# Side-chain replacements in an antibody Fv against an immunity protein

The target was Immunity protein 35 domain-containing protein.

Target sequence: MLFQDAYEAAQRYLDEHMRSTHKMEIVVASCAEYPGAWVFGYNTRRFLADGDLMATLVGNGPVVVPKDGGAIYLGSSASPIADQLA

Starting Fv, numbered sequentially along each chain: VH: QVQLQQSGPRLVRPSQTLSLTCAISGDSGSSSYSDYSWIRQSPSRGLEWLGRTAIGENRRNDYAVSVKSRITVNPDTSRNQFTLQLNSVTPEDTALYYCARLHLAFGGPSLAFGYWGQGTLVTVSS VL: QSALTQPASVSGSPGQSITISCTGTSSNIGGYDLVSWYQQHPDKAPKVLLYEVNKRASGVSSRFSGSKSGNTASLTISGLQAEDQADYHCSSPADSTSFVFGGGTKLTVL

The two are predicted to dock like this:
């Protein structure tokens, strides 16, 4: 799975599961490659672009795109994503 | 991993400007957003957040009320660094100064300072 | 005076549990679930232990746990070990732009 395919899949996931019900604009903030998955961090534009600490999302985990074509999911926010993917 | 390397003078005379630089290296991910702070530590005050620079589509600098009239934090994205300038220093500004990176991505220490510089002990004395 | 109040020192014996409190106001601790905790050994920079009240940073032992009630956050260290002897700091956003820290707590293991 190429990065561009994973990125577009993550954006569609956010469109369907986060942006449809959230009032603030949500943007992808980061990406990291793991042996079995691409992991995308996201937050509100107000937090990331404008630096508004009160606009941050809380309790949400990152978008995990499995390289094997498995279902896209949110990682748990309760532990580091590297530990979840090991 | 991100590494923060500090540099700058360790002795500054009263009424002069304290200037420190924090150079940023390393990164295993990709992001156009960043948020860096200066934090100082003294025996009498413990850790004290001084100010930050948040870089994204809009730059934002914010400062602690206690130093707001004297402080400037300047990013230099072309050199992967940022600076602290604290004007009109007194002996009360003697402290161990740290730069630190605020973690912005989920799956790690969100809204916590996950990476710190090595610290620079700055003495303000005649 | 720091914006967040921590005890100056706490002590415990190996194997015991200890708790360090961090008290703020409704404007900081009480207003957000964004408390973070840092461990600092002598002559070292602080190292993040916990974030978002109770989440552990990578590599941090499950002996460290966190909680919050009202305006008070707590760090609990169970199964106390000699290497836990260090200074501990709490932090929180104070508004949309700024952060505050506690005064720090020296933990002694005897």

All structures and binding outcomes here were computed, and none was measured in an experiment.

## Trial 1: heavy-chain S31L

Were the binder to take on heavy-chain S31L, the predicted result would be a loss of binding. In CDR-H1, Ser31 hydrogen-bonded to the backbone of target Ala29, on a strand. The leucine variant could not be placed reliably on the target, so crowding by the larger side chain was only a possible cause. Serine stayed.

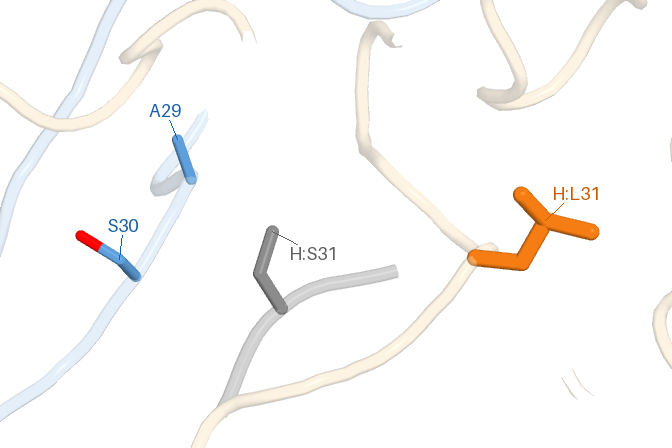
Heavy-chain S31L is laid onto the earlier design's pose, with the old side chain gray, the new one orange and target Ala29 and Ser30 blue. Here and below, any dashes link polar atoms that lie close in one sampled model; the description keeps to bonds found in a majority of the models.

## Trial 2: heavy-chain N58V

Think of heavy-chain N58V as neutral for predicted binding. In CDR-H2, valine gave up asparagine's hydrogen bond to target Asp50 but preserved the backbone-to-backbone bond with target Ala49, suggesting that the lost bond contributed little. The working design kept asparagine.

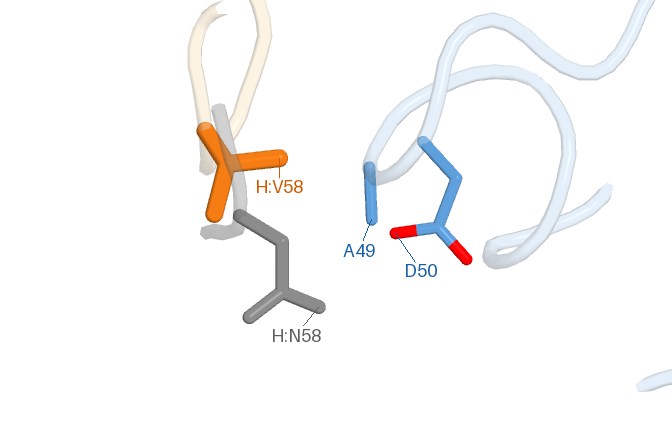
Heavy-chain N58V is shown with target Ala49 and Asp50.

## Trial 3: heavy-chain L111P

With heavy-chain L111P, the complex was predicted to form more readily. Both residues lay against target Phe47 and Thr56, but elsewhere in CDR-H3, heavy-chain Phe106 exchanged target Pro62 for Ala78, Ser79 and Pro80. Proline restricts the backbone, so the benefit may have come from loop shape. The replacement entered the working design.

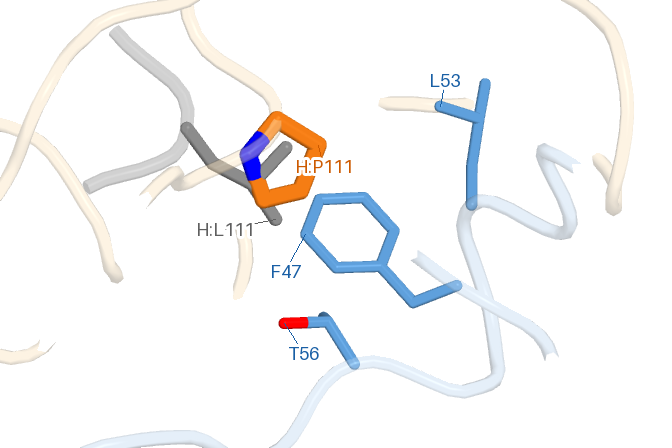
Heavy-chain L111P is shown with target Phe47, Leu53 and Thr56.

## Trial 4: heavy-chain S110L

The computed result of heavy-chain S110L was a loss of binding. This CDR-H3 position only grazed target Phe47 with either side chain, so the contacts did not explain the decline. Leucine may have been too large for this part of the loop, and it was set aside.

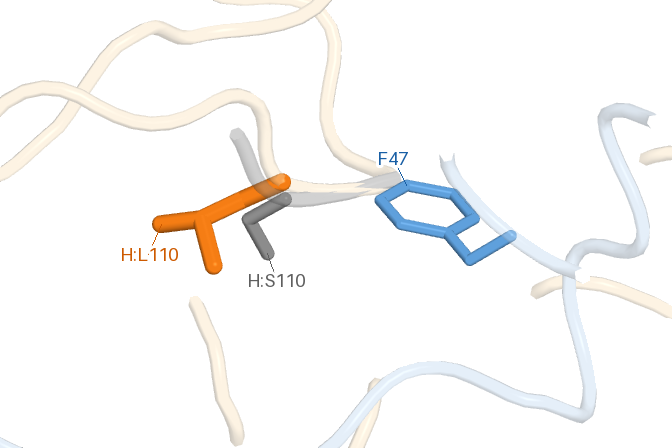
Heavy-chain S110L appears beside target Phe47.

## Trial 5: heavy-chain S110T

Heavy-chain S110T counted as a neutral replacement for modelled binding. Threonine, which keeps serine's hydroxyl and adds a methyl group, brushed target Phe47 just as lightly, while light-chain Pro93 lost contact with target Met54. The working design was unchanged.

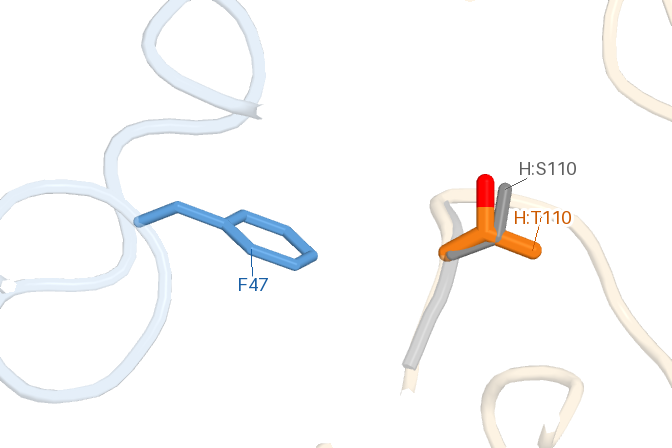
Heavy-chain S110T appears beside target Phe47.

## Trial 6: light-chain P93M

After light-chain P93M, the complex was expected to form less readily. Methionine met target Leu53 and Met54 as proline had, while heavy-chain Pro111 gained target Leu53 and heavy-chain Phe106 lost target Ala78. With the local partners unchanged, proline's value may have lain in bracing CDR-L3. It was retained.

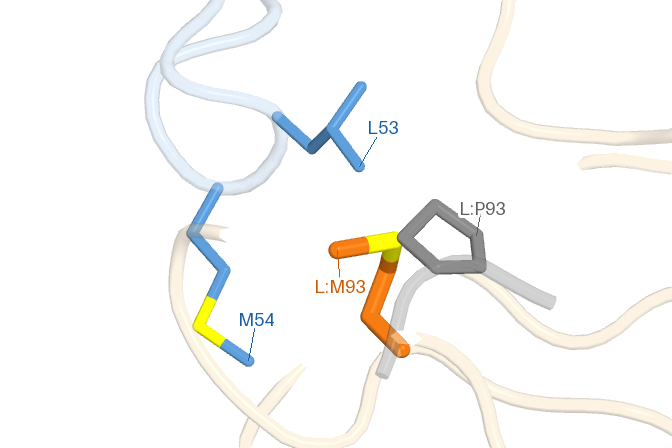
Light-chain P93M is drawn with target Leu53 and Met54.

## Trial 7: light-chain S96E

Were the binder to take on light-chain S96E, no change in binding would be predicted. The backbone hydrogen bond between this CDR-L3 residue and target Leu53 survived. Glutamate added contact with target Asp52 but brought negative charges together, and these effects may have cancelled. Serine stayed.

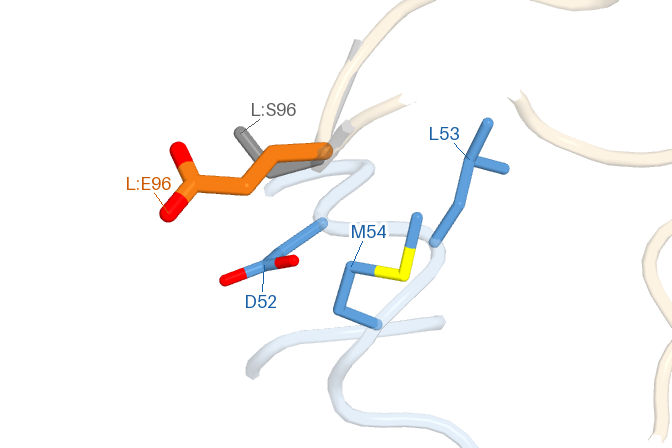
Light-chain S96E is drawn with target Asp52, Leu53 and Met54.

## Trial 8: heavy-chain S31P

Think of heavy-chain S31P as neutral for computed binding. Proline gave up serine's hydrogen bond to target Ala29 and found no lasting contact of its own. That bond therefore seemed dispensable, and leucine's earlier difficulty more likely reflected its bulk. Proline was not carried forward.

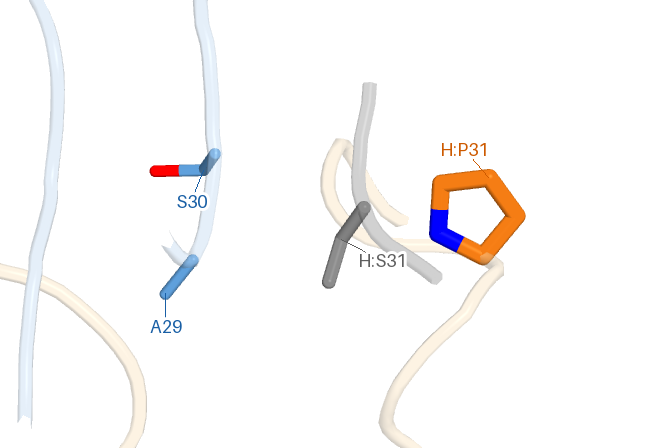
Heavy-chain S31P is shown near target Ala29 and Ser30.

## Trial 9: light-chain Y32R

With light-chain Y32R, the complex was predicted to form more readily. In CDR-L1, tyrosine had rested against target Met54. Arginine kept that contact and added hydrogen bonds to the backbone of target Met54 and Thr56. Its long stem can lie against methionine while its tip donates to carbonyl oxygens, which probably explained the gain. Arg32 joined the working design.

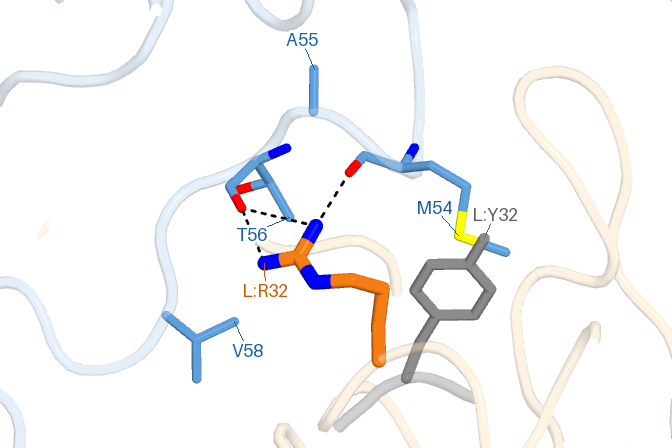
Light-chain Y32R is shown with target Met54, Ala55, Thr56 and Val58.

## Trial 10: light-chain A94L

Light-chain A94L produced no change in predicted binding. Like alanine, leucine at this CDR-L3 position only skimmed target Met54, so its extra hydrophobic surface apparently went unused. A new hydrogen bond from light-chain Tyr51 to the backbone of target Ser77 brought no evident benefit, and alanine stayed.

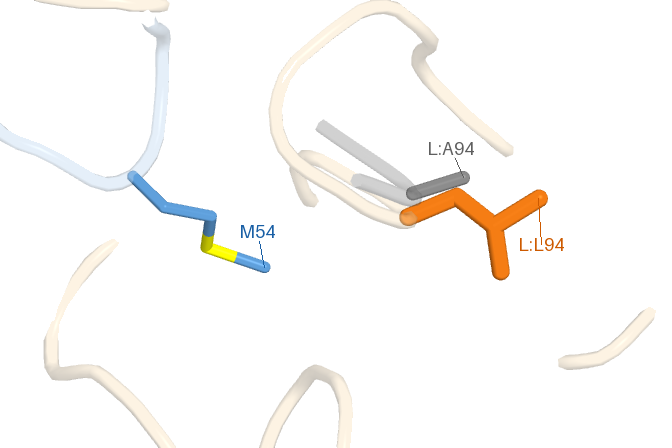
Light-chain A94L appears beside target Met54.

## Trial 11: heavy-chain G108V

Think of heavy-chain G108V as an upgrade to modelled binding. In CDR-H3, glycine had made no persistent target contact, whereas valine nestled against target Ala29, Gly41 and Tyr42 on the strands and Leu48 on a helix. A compact hydrophobic side chain plausibly filled space that glycine had left empty.

Heavy-chain Phe106 also shifted, leaving target Ala78, Ser79 and Pro80 for Pro62 and Ile81 and forming a backbone hydrogen bond to target Ser30. Val108 was carried forward.

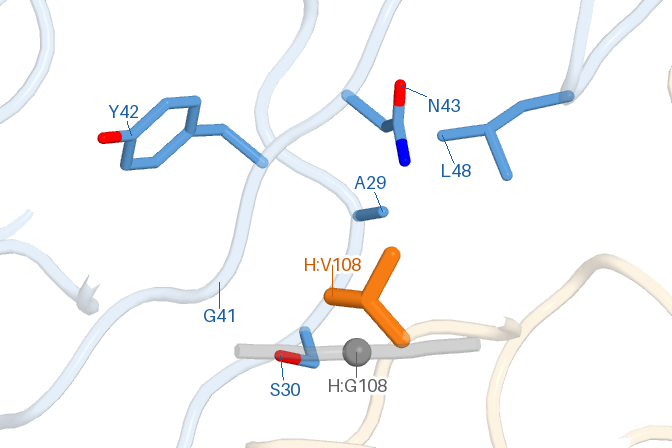
Heavy-chain G108V is drawn among target Ala29, Ser30, Gly41, Tyr42, Asn43 and Leu48.

## Trial 12: light-chain N28D

After light-chain N28D, the complex was expected to form as readily as before. Neither residue at this CDR-L1 position engaged the target consistently, so the added charge presumably had little to act on. The working design kept asparagine.

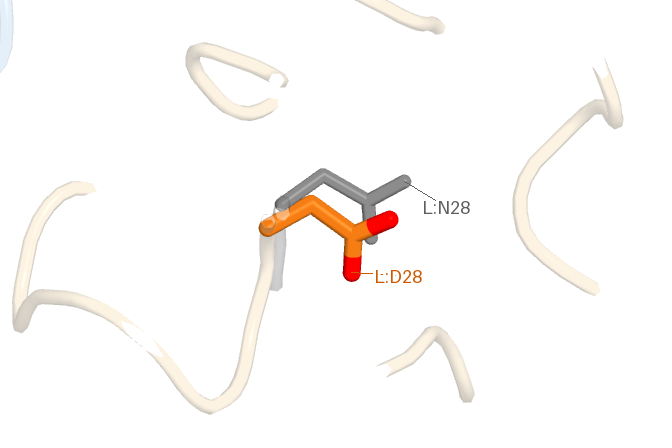
Light-chain N28D is shown with no target residue close enough to draw.

## Trial 13: light-chain E52L

The predicted result of light-chain E52L was no change in binding. In CDR-L2, leucine kept glutamate's contact with target Val58 but could not hydrogen-bond to the backbone of target Gly59. Light-chain Leu34 lost target Val58, and heavy-chain Tyr33 traded target Gly51 for Ala29. The polar bond appeared inessential, but leucine offered no advantage and was dropped.

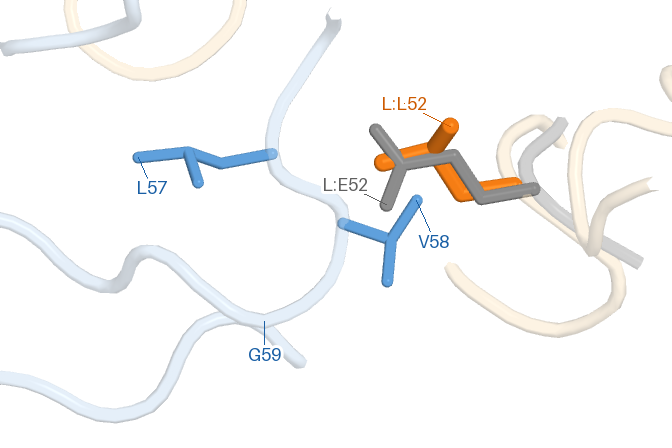
Light-chain E52L is shown with target Leu57, Val58 and Gly59.

## Trial 14: light-chain L34F

Light-chain L34F amounted to a downgrade in computed binding. In CDR-L1, phenylalanine kept leucine's contacts with target Thr56 and Val58 and added Leu57 in the same loop. However, heavy-chain Leu102 and Pro111 both lost target Phe47. The larger ring may have won local contact by disturbing more valuable packing nearby, and leucine stayed.

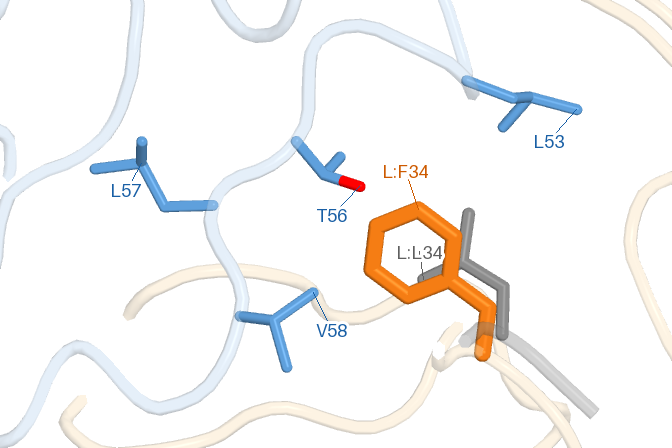
Light-chain L34F is drawn with target Leu53, Thr56, Leu57 and Val58.

## Trial 15: heavy-chain F106I

With heavy-chain F106I, the complex was predicted to form less readily. Isoleucine preserved the backbone hydrogen bond to target Ser30 and the contact with target Ile81, but no longer reached target Pro62 or Ser77. Heavy-chain Val108 also lost target Ala29 and Tyr42, suggesting that the broad aromatic ring helped seat this stretch of CDR-H3. Phenylalanine was retained.

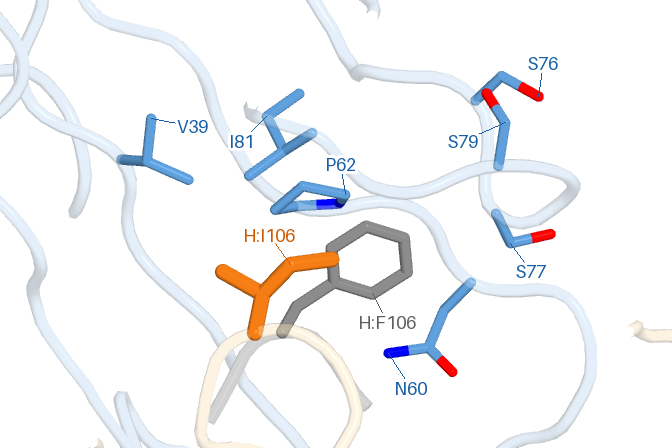
Heavy-chain F106I is drawn among target residues including Pro62, Ser77 and Ile81.

## Trial 16: heavy-chain R52F

Were the binder to take on heavy-chain R52F, no change in binding would be expected. In CDR-H2, arginine had hydrogen-bonded to the backbone of target Gly51 and touched Leu53, whereas phenylalanine found no stable partner. Heavy-chain Glu57 also lost its salt bridge to target Arg45. New contacts may have compensated, including those of heavy-chain Tyr33 and Arg60 with target Ala49. Arginine stayed.

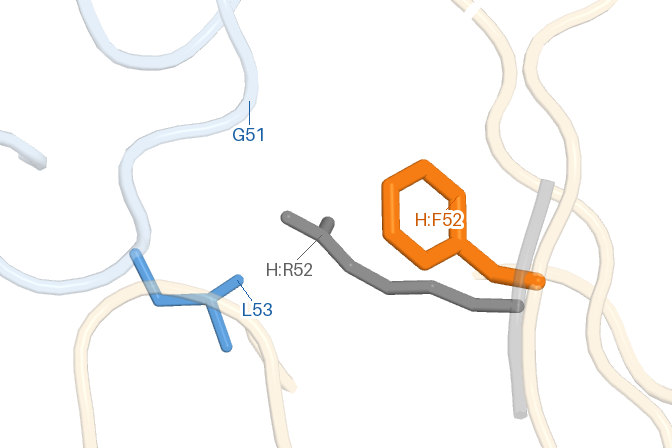
Heavy-chain R52F is shown near target Gly51 and Leu53.

## Trial 17: heavy-chain S110T

Think of heavy-chain S110T, made on this later working design, as an upgrade to predicted binding. Serine now lacked any regular target contact, and threonine just brushed target Phe47, while heavy-chain Tyr33 exchanged target Gly51 for Ala29 and Ala49. These shifts did not clearly explain the gain.

The same replacement had been neutral before light-chain Arg32 and heavy-chain Val108 arrived, so a small branched residue may have suited the altered surroundings. Thr110 was carried forward.

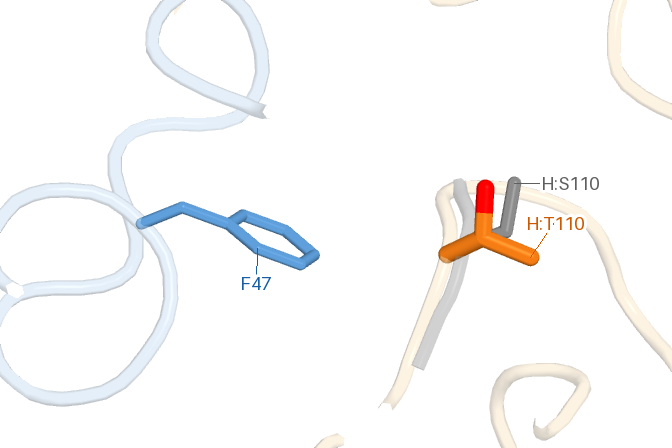
Heavy-chain S110T is shown near target Phe47.

## Trial 18: heavy-chain R60Y

After heavy-chain R60Y, the complex was expected to form as readily as before. In CDR-H2, tyrosine kept contact with target Gly51 and replaced a hydrogen bond to the backbone of target Asp50 with packing against target Ala49 and Asp50. Heavy-chain Glu57 lost its salt bridge, and heavy-chain Asn58 its backbone bond to target Ala49. Added packing seemed to offset the polar losses, and arginine stayed.

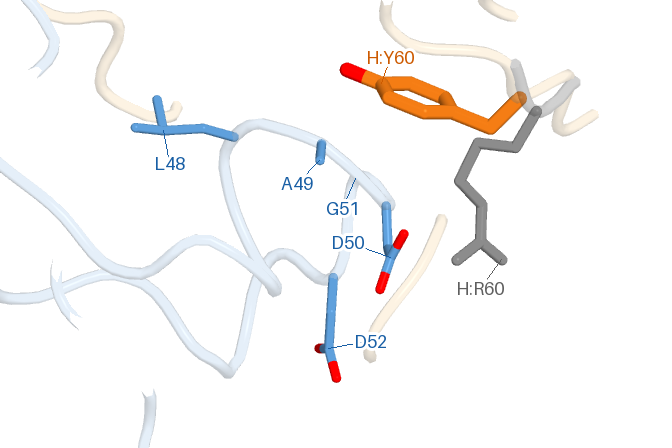
Heavy-chain R60Y is shown with target Leu48 through Asp52.

## What this target wants from a binder

The best design combined heavy-chain G108V/S110T/L111P with light-chain Y32R. Its predicted binding was far better than that of the start, and its interface was modelled with confidence.

Final sequence: VH: QVQLQQSGPRLVRPSQTLSLTCAISGDSGSSSYSDYSWIRQSPSRGLEWLGRTAIGENRRNDYAVSVKSRITVNPDTSRNQFTLQLNSVTPEDTALYYCARLHLAFGVPTPAFGYWGQGTLVTVSS VL: QSALTQPASVSGSPGQSITISCTGTSSNIGGRDLVSWYQQHPDKAPKVLLYEVNKRASGVSSRFSGSKSGNTASLTISGLQAEDQADYHCSSPADSTSFVFGGGTKLTVL

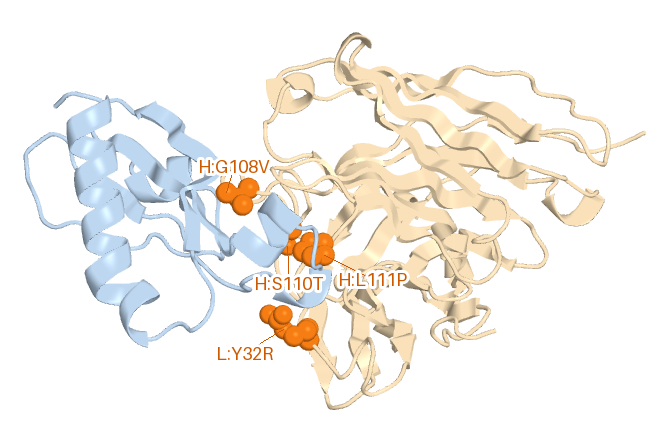
The whole final complex shows the target in pale blue and the binder in pale orange, with side chains that differ from the start as orange spheres.

The predictions favored a hydrophobic, well-shaped CDR-H3. On the heavy chain, that meant aromatic Phe106 against target Pro62, Ser77 and Ile81, compact Val108 between the target's strands and its Leu48, and Leu102, Pro109 and Pro111 around target Phe47. Threonine at heavy-chain position 110 helped only in the later context.

On the light chain, they favored a long hydrogen-bond donor, Arg32, for the backbone of target Met54 and Thr56, medium-sized Leu34 beside target Thr56 and Val58, and rigid Pro93 against target Leu53. Heavy-chain CDR-H2 supplied polar contacts to target Arg45 and Ala49 through Gly51, but tolerated each single replacement tried there.

The predictions argued against leucine at heavy-chain positions 31 and 110, isoleucine in place of heavy-chain Phe106, and phenylalanine at light-chain position 34 or methionine at 93. Extra bulk seemed useful where there was room for it and the neighboring packing survived.